The target is a 4Fe-4S binding protein from a Chlamydiota bacterium.

Target sequence: MAEEPVKPISAAPAATPPKRAPKPKAFVDRGNCTGCEICIQFCPVEQCIIKVPEPSNWQLNGYVEVMENKCIGCRLCVRECPWDAISMILPGTKPQAATA

Starting antibody Fv, with heavy and light chains each numbered sequentially: VH: DVQLQQSGAELVRPGASVKLSCKASGYTSTFYLQHWVKQTPVHGLEWIGAIYYFNGREAYSQKFKGKATKTADKSSSTAYMELRSLTSEDSAVYYCTIELLSEGYDDYWGQGTLVTVSS VL: DIVMTQSPKSMSMSVGERVTLSCKASENINYILSWYQQKPEQSPKLLIYGASFRATGVPDRFTGSGSATDFTLTLSSVQAEDLADYYCGQEPSKSETFGAGTKLELK

Nothing here is measured; the structures and binding effects are all computed predictions.

The first mutant carries heavy Leu33→Asn in CDR-H1, where leucine only grazes target Cys74, Arg75 and Arg79. By the model, it is far less likely to bind than the starting design, which remains the current lead. No reliable pose emerges, so contacts cannot explain the loss.

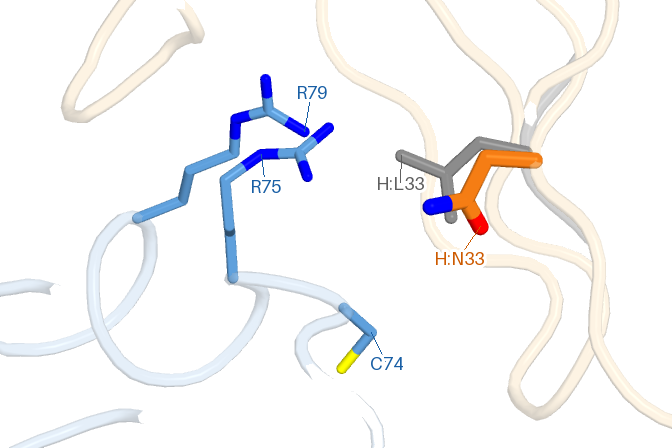
Heavy Leu33→Asn is overlaid on the earlier pose, with the old side chain gray, the new one orange, and target Cys74, Arg75 and Arg79 blue. Here and below, any dashes link polar atoms that lie close in one sampled model; the text goes by what most predictions agree on, which may be fewer bonds.

In heavy Phe31→Trp + heavy Arg57→Ser + light Phe53→Trp, heavy Phe31 starts without a steady partner. Heavy Arg57 lies against target Phe42 and Leu76 and pairs with Glu80, while light Phe53 touches target Ala21 and Leu90. The model finds binding about as likely, and the changes are dropped. Heavy Trp31 reaches target Pro44 and Ile72, light Trp53 covers target Ala21 and Pro22, and heavy Ser57 keeps only target Leu76. Added packing may offset the lost salt bridge.

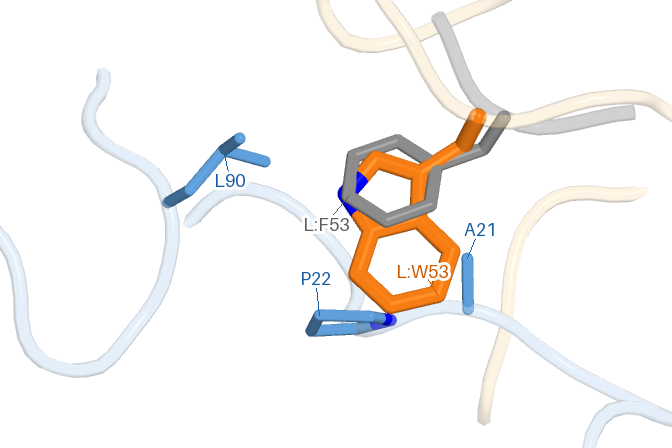
Light Phe53→Trp is shown with target Ala21, Pro22 and Leu90.

Heavy Leu33→Asn + light Pro92→Ser + light Glu96→Asp revisits the loosely engaged leucine and alters CDR-L3, where proline rests on target Met88 and glutamate pairs with target Arg75 and Arg79. This mutant is predicted to be more likely to bind and becomes the current lead. Heavy Asn33 hydrogen-bonds to the target backbone at Cys74, light Ser92 does so at Met88, and light Asp96 keeps both salt bridges. Serine offers a backbone NH that proline lacks, which may help secure the loop. Since the asparagine fares badly alone, any benefit from it seems to depend on its companions.

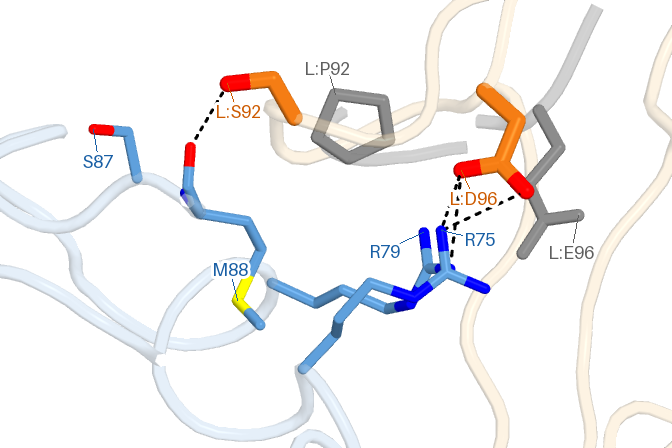
Light Pro92→Ser + light Glu96→Asp appears with target Arg75, Arg79, Ser87 and Met88.

Heavy Arg57→Ser + light Gly50→Lys replaces the arginine contacting target Phe42 and Glu80 and a CDR-L2 glycine that brushes target Leu90. Modelled binding becomes far less likely, and the current lead stands. The pose is too uncertain to interpret. Because the same serine is tolerated in an earlier combination, suspicion falls on the long, charged lysine.

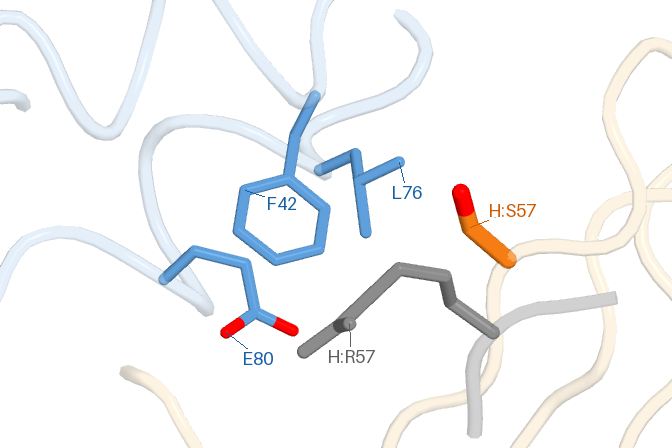
Heavy Arg57→Ser is drawn with target Phe42, Leu76 and Glu80.

Next comes light Ile32→Glu + light Phe53→Tyr + light Ser92→Thr. The isoleucine sits among target Pro24, Met88, Ile89 and Leu90, the phenylalanine touches target Ala21, and the serine bonds to target Met88. The model makes this mutant far less likely to bind, and it is set aside. Tyrosine keeps the Ala21 contact, but glutamate retains only Pro24 and threonine loses the Met88 hydrogen bonds. Nearby, light Asn30 releases the target backbone at Leu90 and Thr93. Charge on a nonpolar patch and lost hydrogen bonds are both plausible causes.

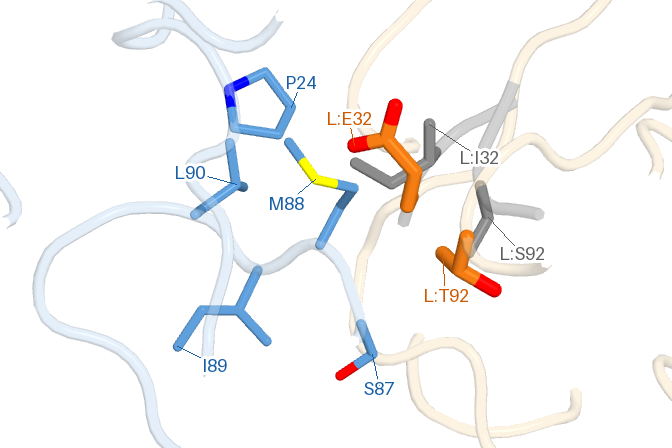
Light Ile32→Glu + light Ser92→Thr is shown with target Pro24 and Ser87 through Leu90.

Light Asn30→Phe alters a CDR-L1 residue that touches target Ile89 and hydrogen-bonds to Leu90 and Thr93. Binding is less likely in the model, so asparagine stays. The ring lies against target Ser87 instead, and its inability to form those hydrogen bonds probably explains the loss.

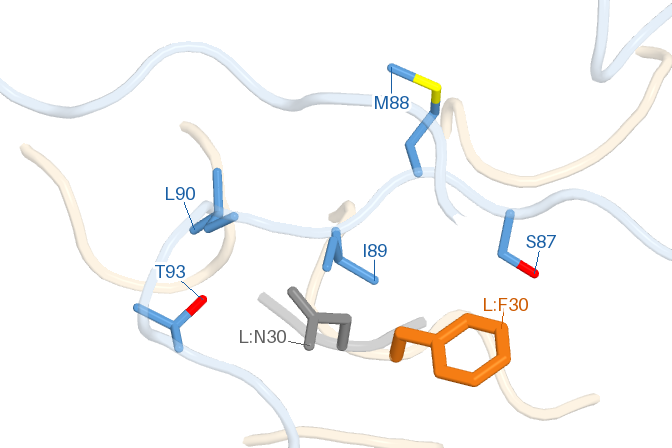
Light Asn30→Phe appears with target Ser87 through Leu90 and Thr93.

Heavy Tyr52→Val + light Phe53→Ile removes two rings. The CDR-H2 tyrosine contacts target Leu76 and hydrogen-bonds to Cys74 and Arg79, while the phenylalanine touches target Ala21. Computed as less likely to bind, the mutant is not kept. Isoleucine still meets Ala21, but valine holds only Leu76, and neighbouring heavy Phe54 also loses some packing. The smaller contact surface may matter when nothing compensates, though neither change is isolated.

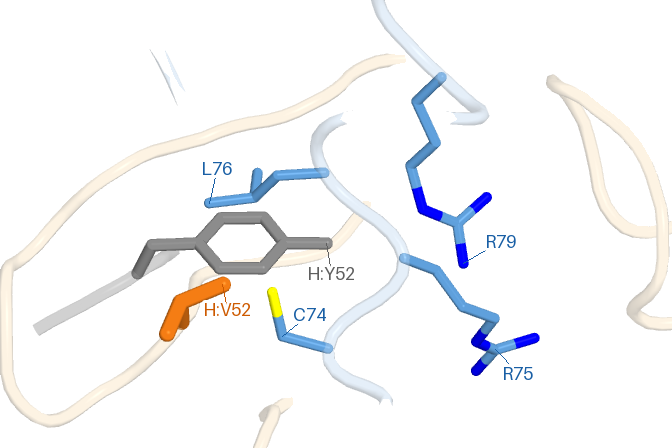
Heavy Tyr52→Val is drawn with target Cys74, Arg75, Leu76 and Arg79.

Light Ser93→Arg lengthens a CDR-L3 residue that skims target Val78 and Arg79. By the model, the mutant is more likely to bind, and it becomes the current lead. Arginine makes only glancing contact with those residues and target Ser87, so the contacts leave the gain unexplained.

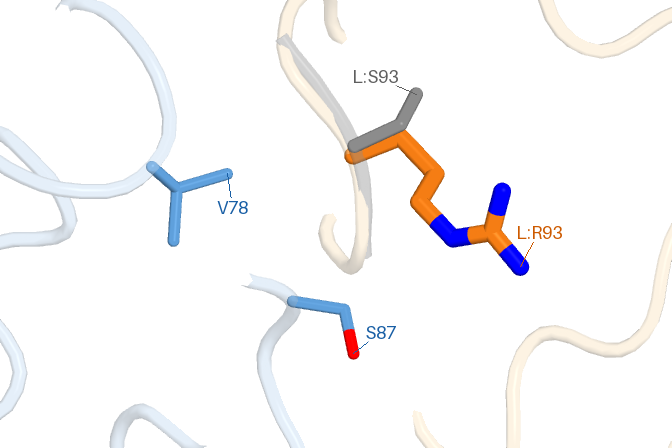
Light Ser93→Arg is shown with target Val78 and Ser87.

In light Asn30→Phe + light Thr56→Ala + light Arg93→His, the outgoing asparagine bonds to target Leu90 and Thr93, the threonine has no lasting contact, and the arginine skims the target. Predicted binding is far less likely, and all three changes are discarded. Light Phe30 touches target Ser87, Ile89 and Pro95 without hydrogen bonding, while contacts at the other two positions are unchanged. Losing both the asparagine's bonds and the favorable arginine may account for the large drop.

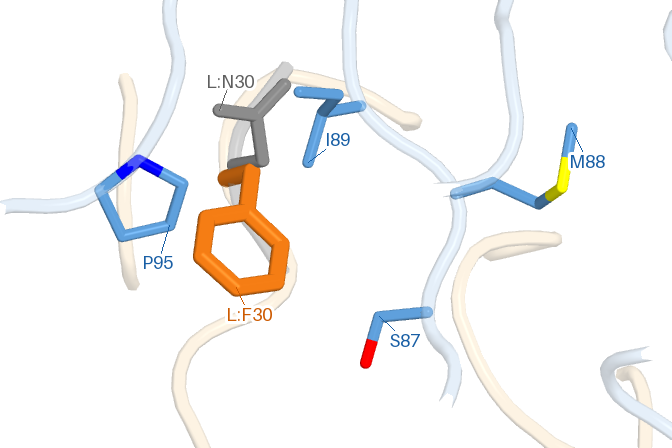
Light Asn30→Phe appears with target Ser87, Met88, Ile89 and Pro95, the old binder overlaid on the new pose.

Light Asn30→Trp + light Ser52→Thr + light Asp96→Ser replaces the same asparagine, a serine with no steady contact, and the aspartate paired with target Arg75 and Arg79. The model rates it far less likely to bind, leaving the current lead in place. The pose shifts, with light Trp30 on target Ile89 and Pro95 and light Ser96 keeping only a hydrogen bond to target Arg79. Light Glu91 picks up a salt bridge to target Arg75, apparently too little to replace the lost polar contacts.

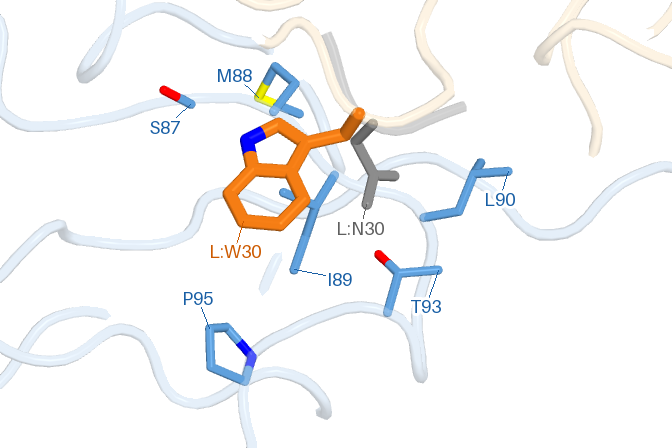
Light Asn30→Trp is drawn with target Ser87 through Leu90, Thr93 and Pro95.

Heavy Tyr52→Thr + heavy Gly104→Tyr replaces the ring lying on target Cys74, Leu76 and Arg79 and a CDR-H3 glycine whose backbone bonds to target Lys23. Binding becomes more likely by the model, making this the current lead. Heavy Thr52 touches only target Leu76, but heavy Tyr104 settles against target Arg20. Heavy Glu99 gains a salt bridge and heavy Glu103 a backbone hydrogen bond with target Lys23, while heavy His35 bonds to target Arg75. These gains may outweigh the lost ring contacts, although the two changes cannot be credited separately.

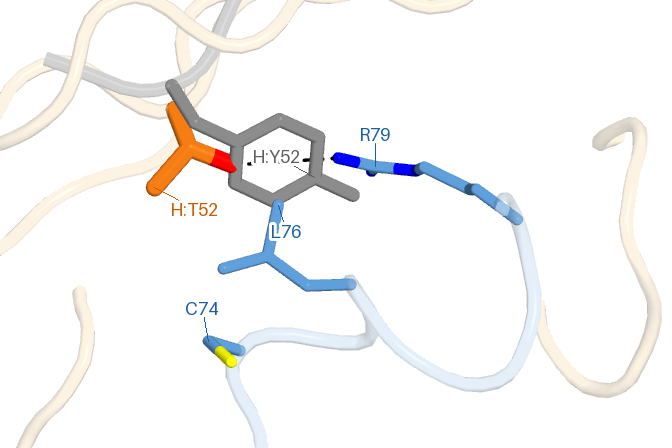
Heavy Tyr52→Thr appears with target Cys74, Leu76 and Arg79, the old binder overlaid on the new pose.

In heavy Phe31→Asn + heavy Arg57→Thr + light Phe53→Tyr, the first position starts without a steady partner, the second contacts target Phe42, Leu76 and Glu80, and the third touches target Ala21. The predicted likelihood of binding hardly moves, and the current lead stays. Heavy Thr57 retains only target Leu76, while light Tyr53 spreads along target Lys19 through Pro22. Either the effects cancel or the Glu80 salt bridge contributes little.

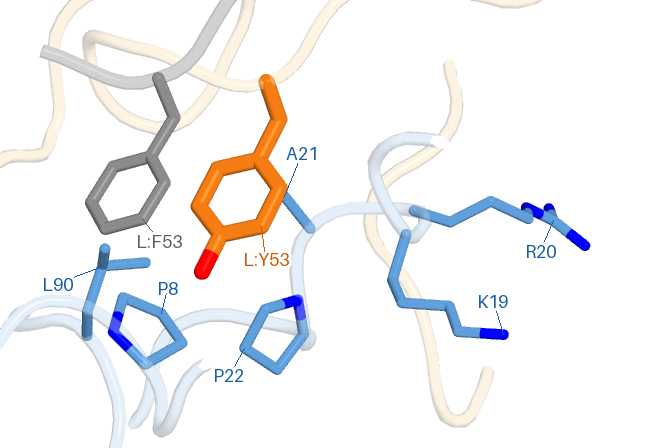
Light Phe53→Tyr is shown with target Pro8, Lys19 through Pro22, and Leu90.

Heavy Phe31→Asn alone replaces that unengaged CDR-H1 ring. The mutant is about as likely to bind in the model and is not carried forward. Asparagine finds no steady partner either, suggesting that the position matters little.

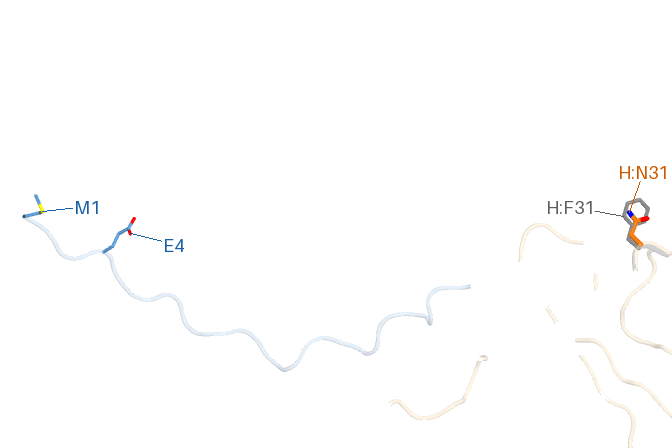
Heavy Phe31→Asn is drawn with target Met1 and Glu4.

Light Phe53→Tyr + light Glu91→Ser alters the ring on target Ala21 and a residue whose backbone bonds to target Arg75. The model sees binding as about equally likely, so neither change is kept. Tyrosine adds target Pro22, and serine preserves the backbone bond, which probably explains why the glutamate side chain is dispensable.

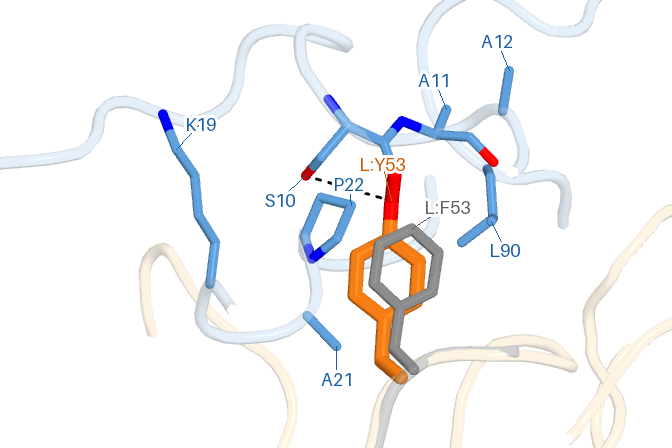
Light Phe53→Tyr appears with target residues including Lys19, Ala21, Pro22 and Leu90, the old binder overlaid on the new pose.

Heavy Thr52→Tyr + heavy Glu103→Pro + light Glu91→Ser replaces the threonine on target Leu76 and glutamates whose backbones bond to target Lys23 and Arg75, respectively. Computed binding is essentially no more or less likely, and the current lead holds. Tyrosine recovers its bonds to target Cys74 and Arg79, and proline keeps the backbone bond. However, light Ser91 only brushes the target, and heavy Glu99 loses its salt bridge to target Lys23, so gains and losses may balance.

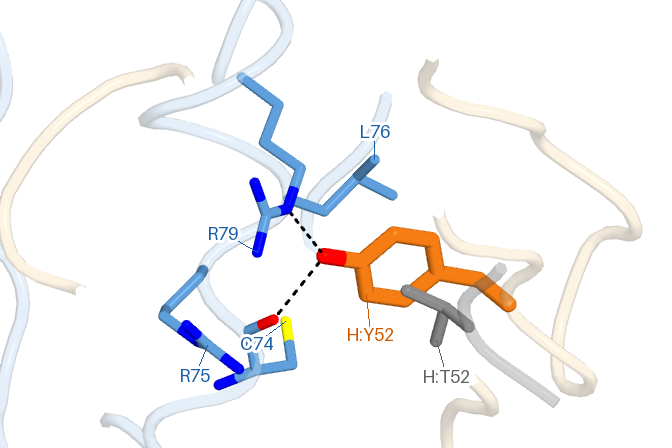
Heavy Thr52→Tyr is shown with target Cys74, Arg75, Leu76 and Arg79.

The best design carries heavy Leu33→Asn + heavy Tyr52→Thr + heavy Gly104→Tyr + light Pro92→Ser + light Ser93→Arg + light Glu96→Asp. By the model, it is far more likely to bind than the starting design, and its interface is predicted with confidence.

Final sequence: VH: DVQLQQSGAELVRPGASVKLSCKASGYTSTFYNQHWVKQTPVHGLEWIGAITYFNGREAYSQKFKGKATKTADKSSSTAYMELRSLTSEDSAVYYCTIELLSEYYDDYWGQGTLVTVSS VL: DIVMTQSPKSMSMSVGERVTLSCKASENINYILSWYQQKPEQSPKLLIYGASFRATGVPDRFTGSGSATDFTLTLSSVQAEDLADYYCGQESRKSDTFGAGTKLELK

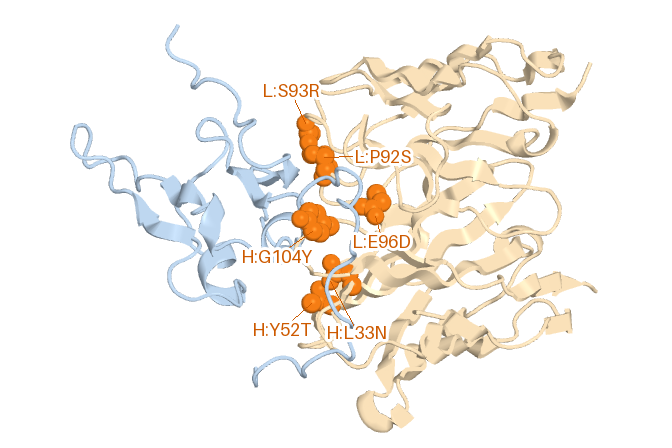
The whole final complex shows the target in pale blue, the binder in pale orange, and side chains that differ from the start as orange spheres.

The predictions favor small polar residues that hydrogen-bond to the target's backbone: light Asn30 at Leu90 and Thr93, light Ser92 at Met88, and heavy Asn33 at Cys74, the last only alongside the CDR-L3 changes. They also favor nonpolar light Ile32 on the patch around target Met88, and acids facing the target's basic residues, with light Asp96 at Arg75, heavy Glu99 at Lys23 and Arg75, and heavy Asp106 at Arg20. Aromatic heavy Tyr104 is favored together with heavy Thr52, and light Arg93 helps for reasons the contacts do not reveal.

Heavy positions 31 and 57 and light positions 53 and 91 appear more tolerant. The predictions argue against an aromatic residue at light position 30 and, from combined changes only, against charge at light positions 32 and 50, threonine at light position 92, and loss of the acid at light position 96.